# Designing a minibinder against a phage head closure protein

Target, phage head closure protein: MERKKKKKTLASELNKVITIREKVPVSDGEGGHTVKYKSMKQVWAAIYPIKAVQQFEMASHNVKATHHIKIRGYTLLNEATNDILFGSRVFEILTVENYQESDFTQLVTCKERRG

Starting binder: SSPEDIAALREVIRRLESADRMSNELLKAIGSVLKRFGYMEEFEEVQDEARSFKEFKRLMLELLRRVLRAQ

Backbone model:
């Protein structure tokens, strides 16, 4: 009986549903703009807080990241026009990396917006 | 379709053919081209069906080449 490489599959790791939103600037009728959000797609994901040591290293390069979000497959994500919603929590996309050739996932480096 | 759109289509085909991994920039380029030709449903079908980069590359190249031949 073969030992499994790990007990957790990618599918079981990605156990949260997130919503990819489009940020749409809309005139407020007063010469200014507000942002409306259009829900585009729901996907399974994992949400990981970035550890303090790594946050410190990233901050030394002026990157204020708080979380990594891992998604299976290749979802279209644009740092300027999309954000990520999980429940009431909102994450601004800083970077999107596609994992190496053997891993069919995206890693999103993001900052949770407080407030 | 415009000559610029066809050139963009040929370019993403060339880039994907030589790719050994997916980048977000290449993925966005492919999506933009397919959107301009009206094939976003087919793009999403590839996203849903593929289980690996190798399979994504194969299915996506098949789609892109089919779009090119239809021009």
């Amino acid at each position: 009986m073969e030992r499994k490489k790990k007990k957790k599959t990618l599918a079981s790791e990605l156990n949260k549903v997130i919503t990819i939103r489009e940020k749409v600037p809309v005139s407020d009728g007063e010469g200014g703009h507000t942002v409306k959000y259009k829900s585009m797609k729901q996907v399974w994901a994992a949400i990981y807080p970035i550890k303090a040591v790594q946050q410190f290293e990233m901050a030394s390069h002026n990157v204020k990241a708080t979380h990594h979000i891992k998604i299976r497959g290749y979802t279209l994500l644009n740092e300027a026009t999309n954000d990520i919603l999980f429940g009431s929590r909102v994450f601004e996309i800083l970077t999107v990396e596609n994992y190496q050739e053997s891993d069919f996932t995206q890693l999103v480096t993001c900052k949770e917006r407080r407030g | 379709s415009s000559p610029e759109d066809i050139a963009a289509l040929r370019e993403v085909i060339r880039r994907l053919e030589s790719a050994d991994r997916m980048s977000n920039e290449l993925l966005k380029a492919i999506g933009s081209v397919l959107k301009r030709f009206g094939y976003m449903e087919e793009f999403e079908e590839v996203q849903d069906e593929a289980r690996s980069f190798k399979e994504f590359k194969r299915l996506m190249l098949e789609l892109l080449r089919r779009v090119l031949r239809a021009q």

All structures and effects described here are predictions from a structural model, plausible but not verified by experiment.

## Candidate 1

With the starting binder as the reference, what does p.Leu27Arg/p.Arg51Asn do?

Result: The predicted effect is strongly negative. In the reference, Leu27 in binder helix 2 rests against target Tyr74 and Leu76, while binder loop residue Arg51 only grazes target Phe104. The mutant cannot be placed reliably on the target. A charged arginine probably suits the hydrophobic patch poorly, though the two mutations are not tested separately.

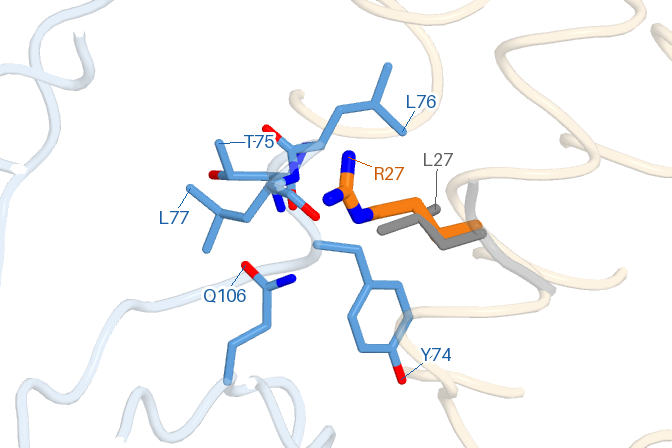
Binder p.Leu27Arg is overlaid on the reference pose near target Tyr74, Leu76 and Leu77, with the old side chain gray, the new one orange and target residues blue. Here and below, any dashes link polar atoms that lie close in one sampled model; the text counts only contacts that most of the models share.

## Candidate 2

How does the binder fare with p.Phe43Tyr/p.Ala50Gly?

Result: This pair has a large negative predicted effect. Binder Phe43, in helix 3, normally meets target Leu76, and binder loop residue Ala50 lies against target Phe104. No dependable binding mode remains. Tyrosine adds a polar hydroxyl near a nonpolar contact, while glycine removes a methyl group and loosens the backbone. Either could be responsible.

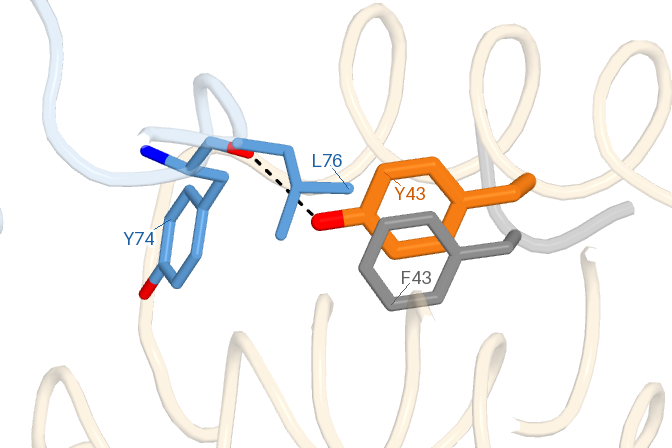
Binder p.Phe43Tyr is shown beside target Tyr74 and Leu76.

## Candidate 3

What follows from p.Phe43Val/p.Gln47Trp, both in binder helix 3?

Result: The prediction is strongly negative. Valine may be too short to replace the phenylalanine against target Leu76, and bulky tryptophan replaces the amide that hydrogen-bonds to the backbone of target Tyr74. The modelled complex is too uncertain to show which matters more.

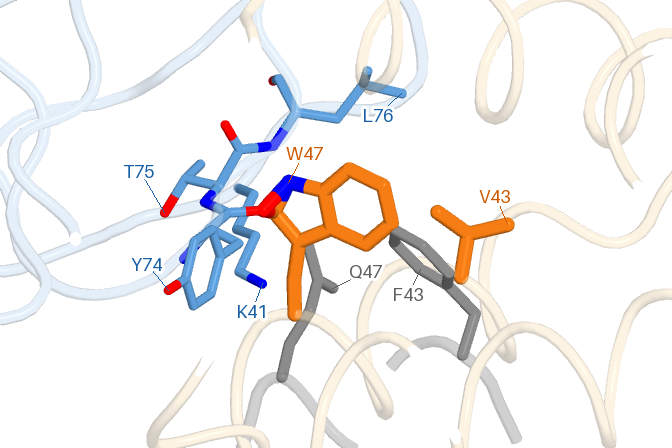
Binder p.Phe43Val/p.Gln47Trp appears with target Lys41, Tyr74, Thr75 and Leu76.

## Candidate 4

What is the effect of p.Phe37Leu, in binder helix 2?

Result: The predicted effect is neutral, and the mutation is not kept. Neither side chain makes a lasting contact with the target. Elsewhere, binder Lys28 gains a contact with target Leu76, without evident benefit.

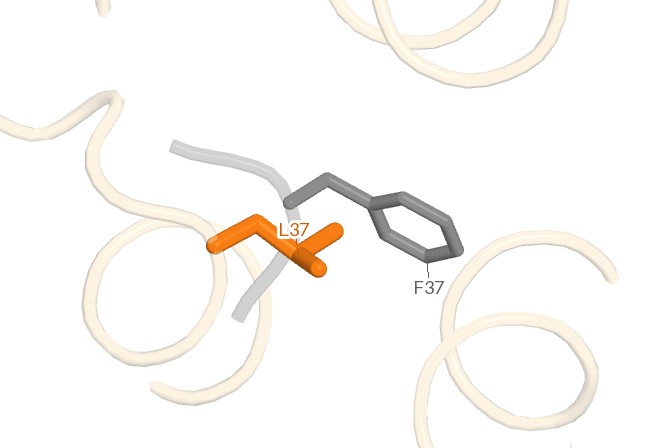
Binder p.Phe37Leu is shown with no target residue near enough to draw.

## Candidate 5

How does the loop mutation p.Met22Tyr affect the design?

Result: Its predicted effect is strongly negative. Binder Met22 nestles against target Tyr74 and Asn98, and its backbone hydrogen-bonds to that asparagine. With tyrosine, the model finds no convincing arrangement of the complex. A large, rigid ring probably cannot fit where the flexible methionine does.

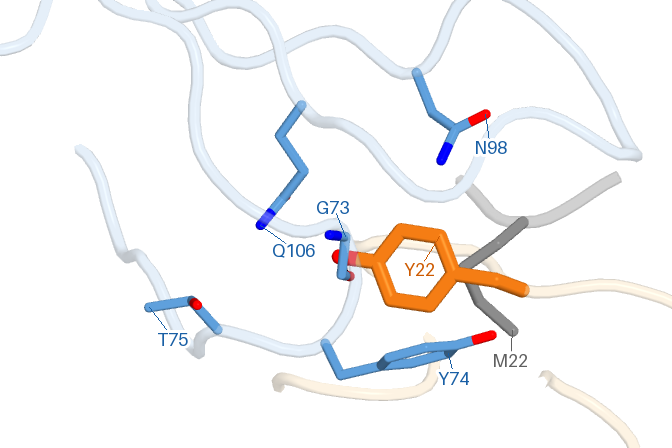
Binder p.Met22Tyr is drawn near target Tyr74, Asn98 and Gln106.

## Candidate 6

What happens with p.Asp20Gly, in the same binder loop?

Result: The prediction is essentially unchanged, so the starting binder remains the reference. Neither aspartate nor glycine engages the target steadily here. A hydrogen bond appears between binder Gln47 and target Lys41, but brings no clear advantage.

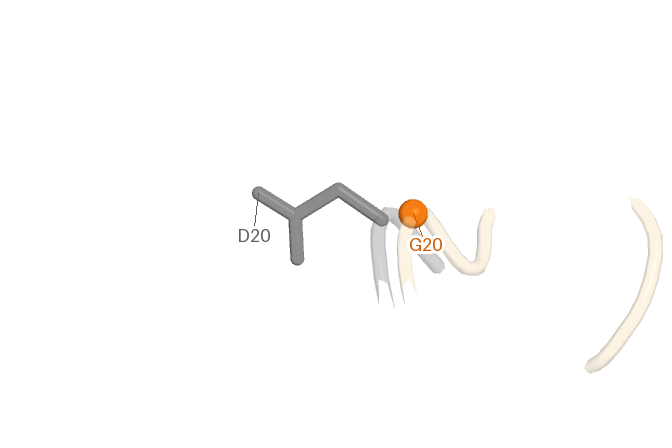
Binder p.Asp20Gly is shown without target residues, none being close enough.

## Candidate 7

What does p.Ala50Gly/p.Phe53Ile do?

Result: A large negative effect is predicted. In the reference, binder Ala50 touches target Phe104, and Phe53 in binder helix 4 leans on target Tyr74. Changing both leaves the binder's position unresolved. The glycine is shared with candidate 2, which makes it a suspect, but neither candidate isolates it.

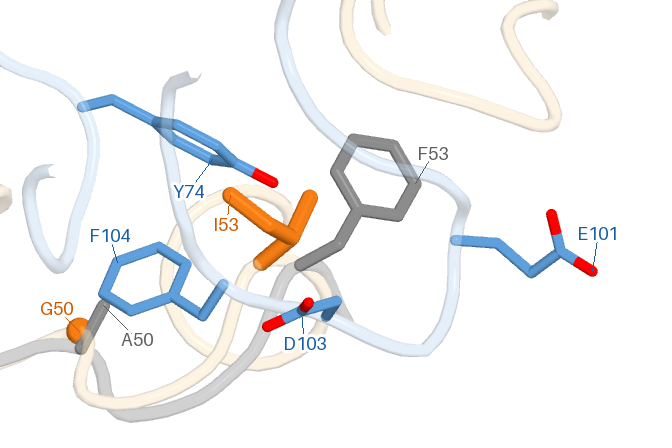
Binder p.Ala50Gly/p.Phe53Ile is overlaid on the reference pose near target Tyr74, Glu101 and Phe104.

## Candidate 8

How does p.Gln47Trp/p.Ser52Phe compare with the reference?

Result: The predicted effect is strongly negative. Large aromatic groups replace binder Gln47, which bonds to the backbone of target Tyr74, and binder loop residue Ser52, which brushes target Phe104. No trustworthy complex emerges. Crowding at either site is a plausible cause.

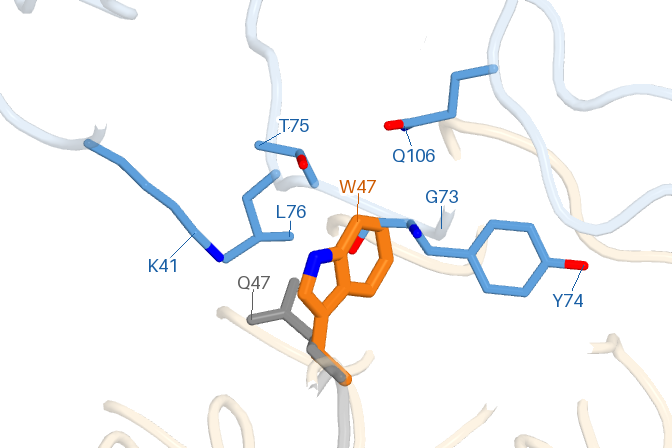
Binder p.Gln47Trp is overlaid on the reference pose near target Lys41, Tyr74 and Leu76.

## Candidate 9

What comes of p.Met22Ala/p.Ala50Leu, both in binder loops?

Result: The pair is strongly negative in the prediction. Alanine removes most of the side chain that meets target Tyr74 and Asn98, while leucine adds bulk beside target Phe104. The binder no longer settles into a reliable position, perhaps because of a gap at one site, a clash at the other, or both.

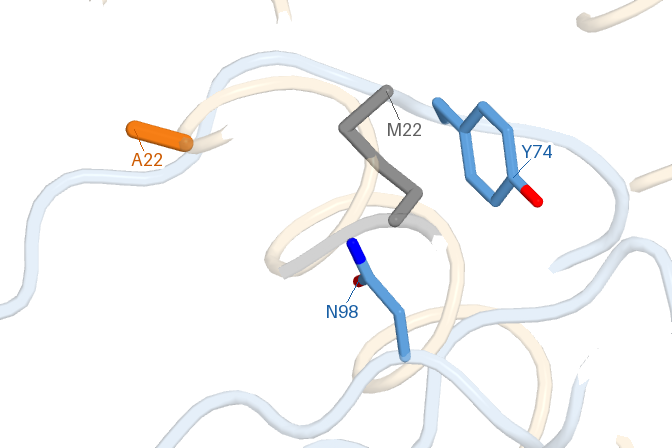
Binder p.Met22Ala is overlaid on the reference pose beside target Tyr74 and Asn98.

## Candidate 10

How does the binder fare with p.Lys35Glu/p.Phe53Ser?

Result: The predicted effect is positive, and this candidate becomes the reference. Binder Ser53 keeps the contact with target Tyr74 and adds a hydrogen bond to the backbone of target Glu101. A small polar residue may suit a spot where an aromatic ring lies next to accessible backbone. Binder position 35, in helix 2, has no steady contact before or after, so serine is the likelier contributor, although it is not tested alone.

Elsewhere, binder Gln47 comes to rest against target Tyr74. Binder Asn24 loses its hydrogen bond to the backbone of target Leu77, and binder Lys28 loses contact with target Asn78.

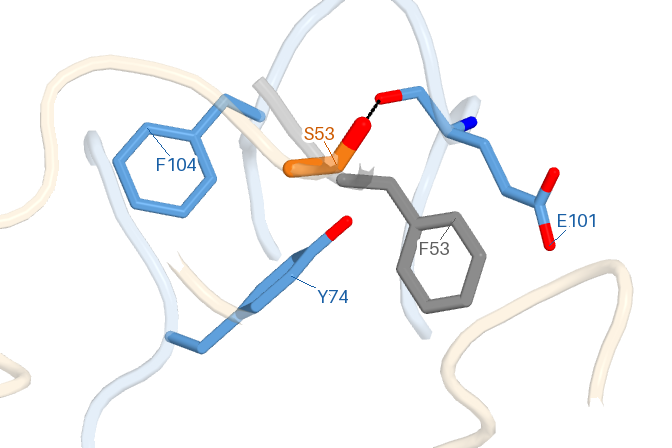
Binder p.Phe53Ser is shown with target Tyr74, Glu101 and Phe104.

## Candidate 11

What is the effect of p.Met22Ile?

Result: A positive effect is predicted, and the mutation is carried forward. Like methionine, binder Ile22 lies against target Tyr74 and bonds through its backbone to target Asn98. The differences appear nearby: the backbone of binder Asp20 now hydrogen-bonds to target Gln100, and binder Asn24 regains its bond to target Leu77. Binder Glu25 also approaches the like-charged target Glu79, a possible cost.

Compact, branched isoleucine may steady the loop while avoiding the bulk of tyrosine and offering more hydrophobic surface than alanine.

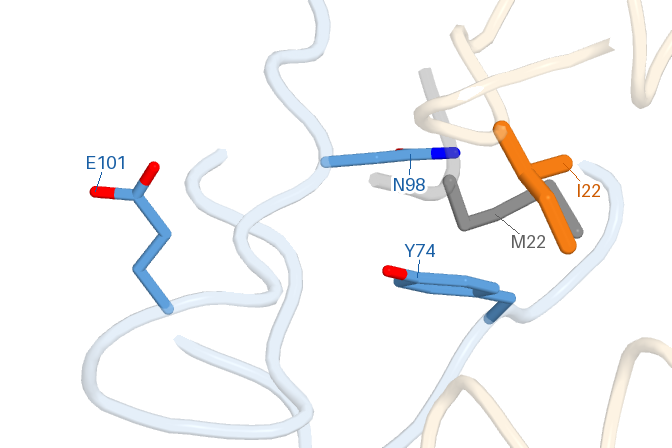
Binder p.Met22Ile appears with target Tyr74, Asn98 and Glu101.

## Candidate 12

What happens with p.Gln47Ala?

Result: The predicted effect is positive, making this the new reference. Before the mutation, binder Gln47 hydrogen-bonds to target Lys41. Alanine only skims target Lys41 and Tyr74, but binder Glu44 now forms a salt bridge with that lysine. A small side chain may leave room for the charges to pair, which also fits the poor showing of both candidates with tryptophan here.

An unfavorable approach between binder Glu35 and target Glu22 disappears too, while binder Leu27 and Lys28 lose contact with target Leu76.

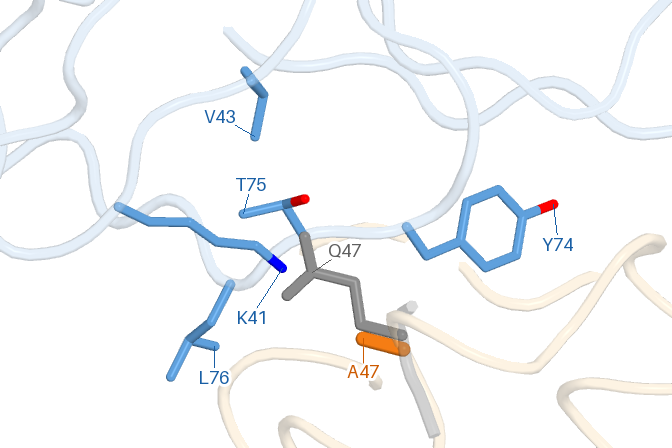
Binder p.Gln47Ala is drawn near target Lys41, Tyr74 and Leu76.

## Candidate 13

What does p.Glu41Lys, in binder helix 3, do?

Result: The predicted effect is neutral, and the reference stands. Binder position 41 has no persistent target partner with either charge, which probably explains why the reversal matters so little.

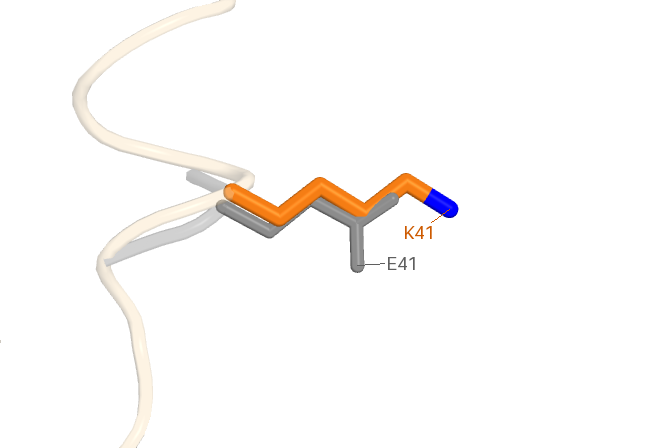
Binder p.Glu41Lys is shown with no target residue within drawing range.

## Candidate 14

How does p.Leu59Met, in binder helix 4, affect the design?

Result: No appreciable change is predicted, so leucine stays. One hydrophobic side chain replaces another of similar size, and neither consistently reaches the target.

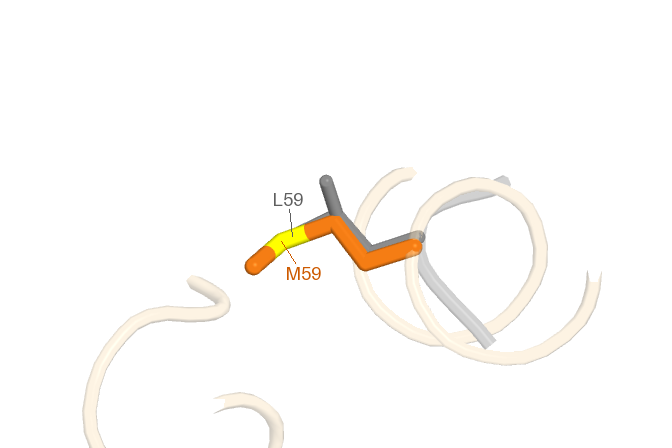
Binder p.Leu59Met appears with no target residue close enough to include.

## Candidate 15

What follows from p.Asn24Ala, in binder helix 2?

Result: The predicted effect is strongly negative. Binder Asn24 touches target Val96 and hydrogen-bonds to the backbone of target Leu77. Alanine contacts target Val96 and Glu97, but its methyl group cannot make that bond. Binder Arg21 also loses its bond to the backbone of target Asn98, and binder Lys28 and Ala50 part from target Asn78 and Phe104, respectively. A new hydrogen bond from binder Ser53 to target Tyr74 does not compensate.

Candidate 10 improves despite losing the bond to target Leu77, so the damage here probably reflects a wider role for asparagine in seating the binder.

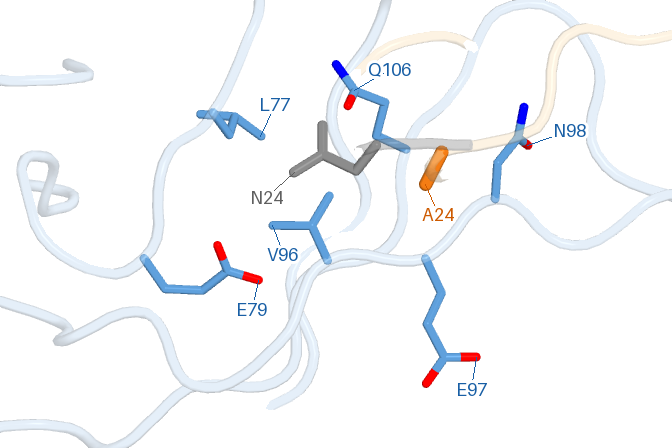
Binder p.Asn24Ala is shown near target Leu77, Val96, Glu97 and Asn98.

## Candidate 16

What does p.Asp20Gly do in the current reference?

Result: Its predicted effect is neutral, and aspartate is retained. Binder residue 20 hydrogen-bonds to target Gln100 both before and after. The bond uses the binder's backbone, which glycine also supplies, so the side chain appears dispensable.

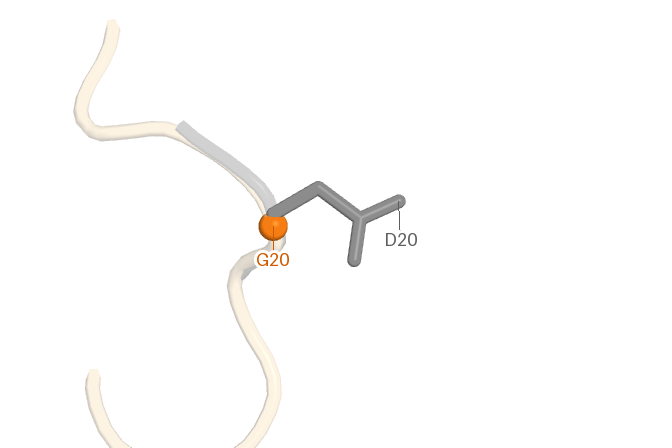
Binder p.Asp20Gly is shown with no target residue drawn.

## Candidate 17

How does the binder fare with p.Glu49Arg, in helix 3?

Result: The prediction stays about level, and the mutation is not adopted. Although it neighbors binder Ala50 at the interface, position 49 makes no stable target contact as either glutamate or arginine.

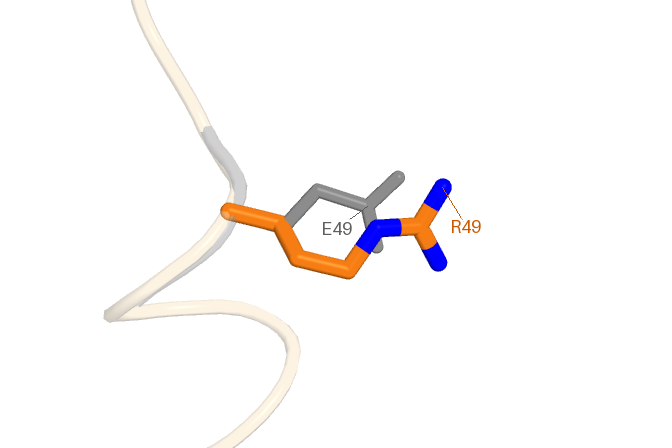
Binder p.Glu49Arg appears with no target residue near enough to draw.

## Candidate 18

What is the effect of the loop mutation p.Ser52Leu?

Result: A large negative effect is predicted. Binder Ser52 makes only glancing contact with target Phe104, yet leucine leaves the model without a credible placement. So light a contact does not explain the result. The loop may need a small or polar residue here, which would also fit candidate 8, with its phenylalanine.

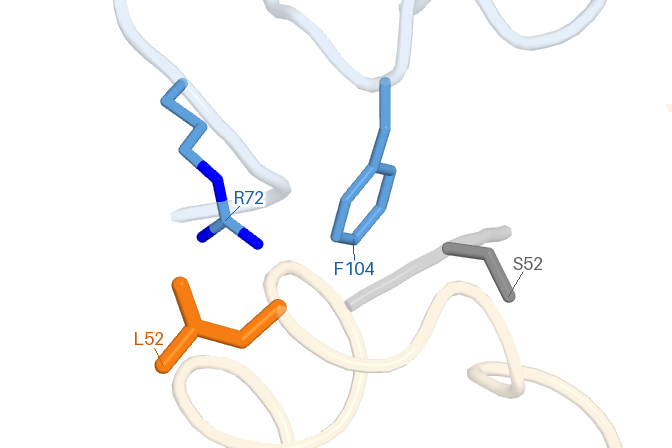
Binder p.Ser52Leu is overlaid on the reference pose near target Arg72 and Phe104.

## The final design

Candidate 12 is the best overall, carrying p.Met22Ile/p.Lys35Glu/p.Gln47Ala/p.Phe53Ser. Relative to the start, the combined predicted effect is strongly positive, and the interface is modelled with confidence.

Final binder: SSPEDIAALREVIRRLESADRISNELLKAIGSVLERFGYMEEFEEVADEARSSKEFKRLMLELLRRVLRAQ

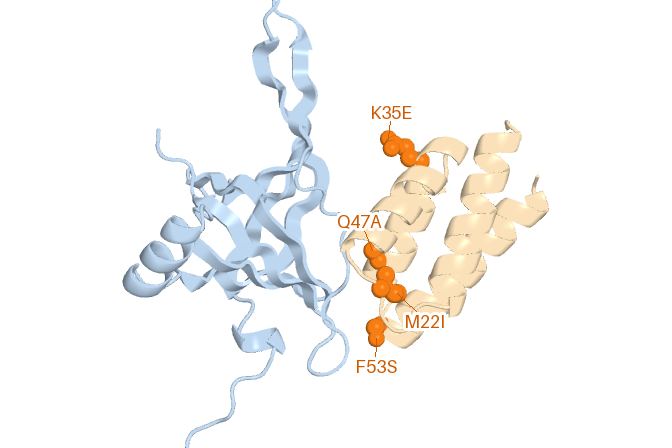
The whole final complex shows the target in pale blue and the binder in pale orange, with side chains that differ from the start as orange spheres.

## What this target wants from a binder

The predictions favor hydrophobic cover for target Tyr74, Leu76 and Phe104. Binder Ile22, Leu27 and Phe56 gather around the tyrosine, binder Phe43 meets the leucine, and binder Ala50 and Phe56 meet the phenylalanine. Isoleucine is preferred to methionine at binder position 22. Position 53 need not be aromatic, since serine there touches both target rings.

Polar contacts surround this patch. The backbones of binder Asp20 and Ile22 bond to target Gln100 and Asn98, respectively, and binder Arg21 bonds to the backbone of target Asn98. Binder position 24 favors asparagine, whose amide reaches the backbone of target Leu77. Complementary charges complete the modelled interface: binder Lys28 pairs with target Glu79, and binder Glu44 and Asp48 pair with target Lys41, with a small alanine favored at binder position 47.

The predictions argue most directly against tyrosine at binder position 22, alanine at 24 and leucine at 52. Arginine at 27, tyrosine or valine at 43, tryptophan at 47 and glycine or leucine at 50 are also suspect, though each appears only in paired mutations. The substitutions tried at binder positions 20, 37, 41, 49 and 59 are tolerated but offer no predicted gain.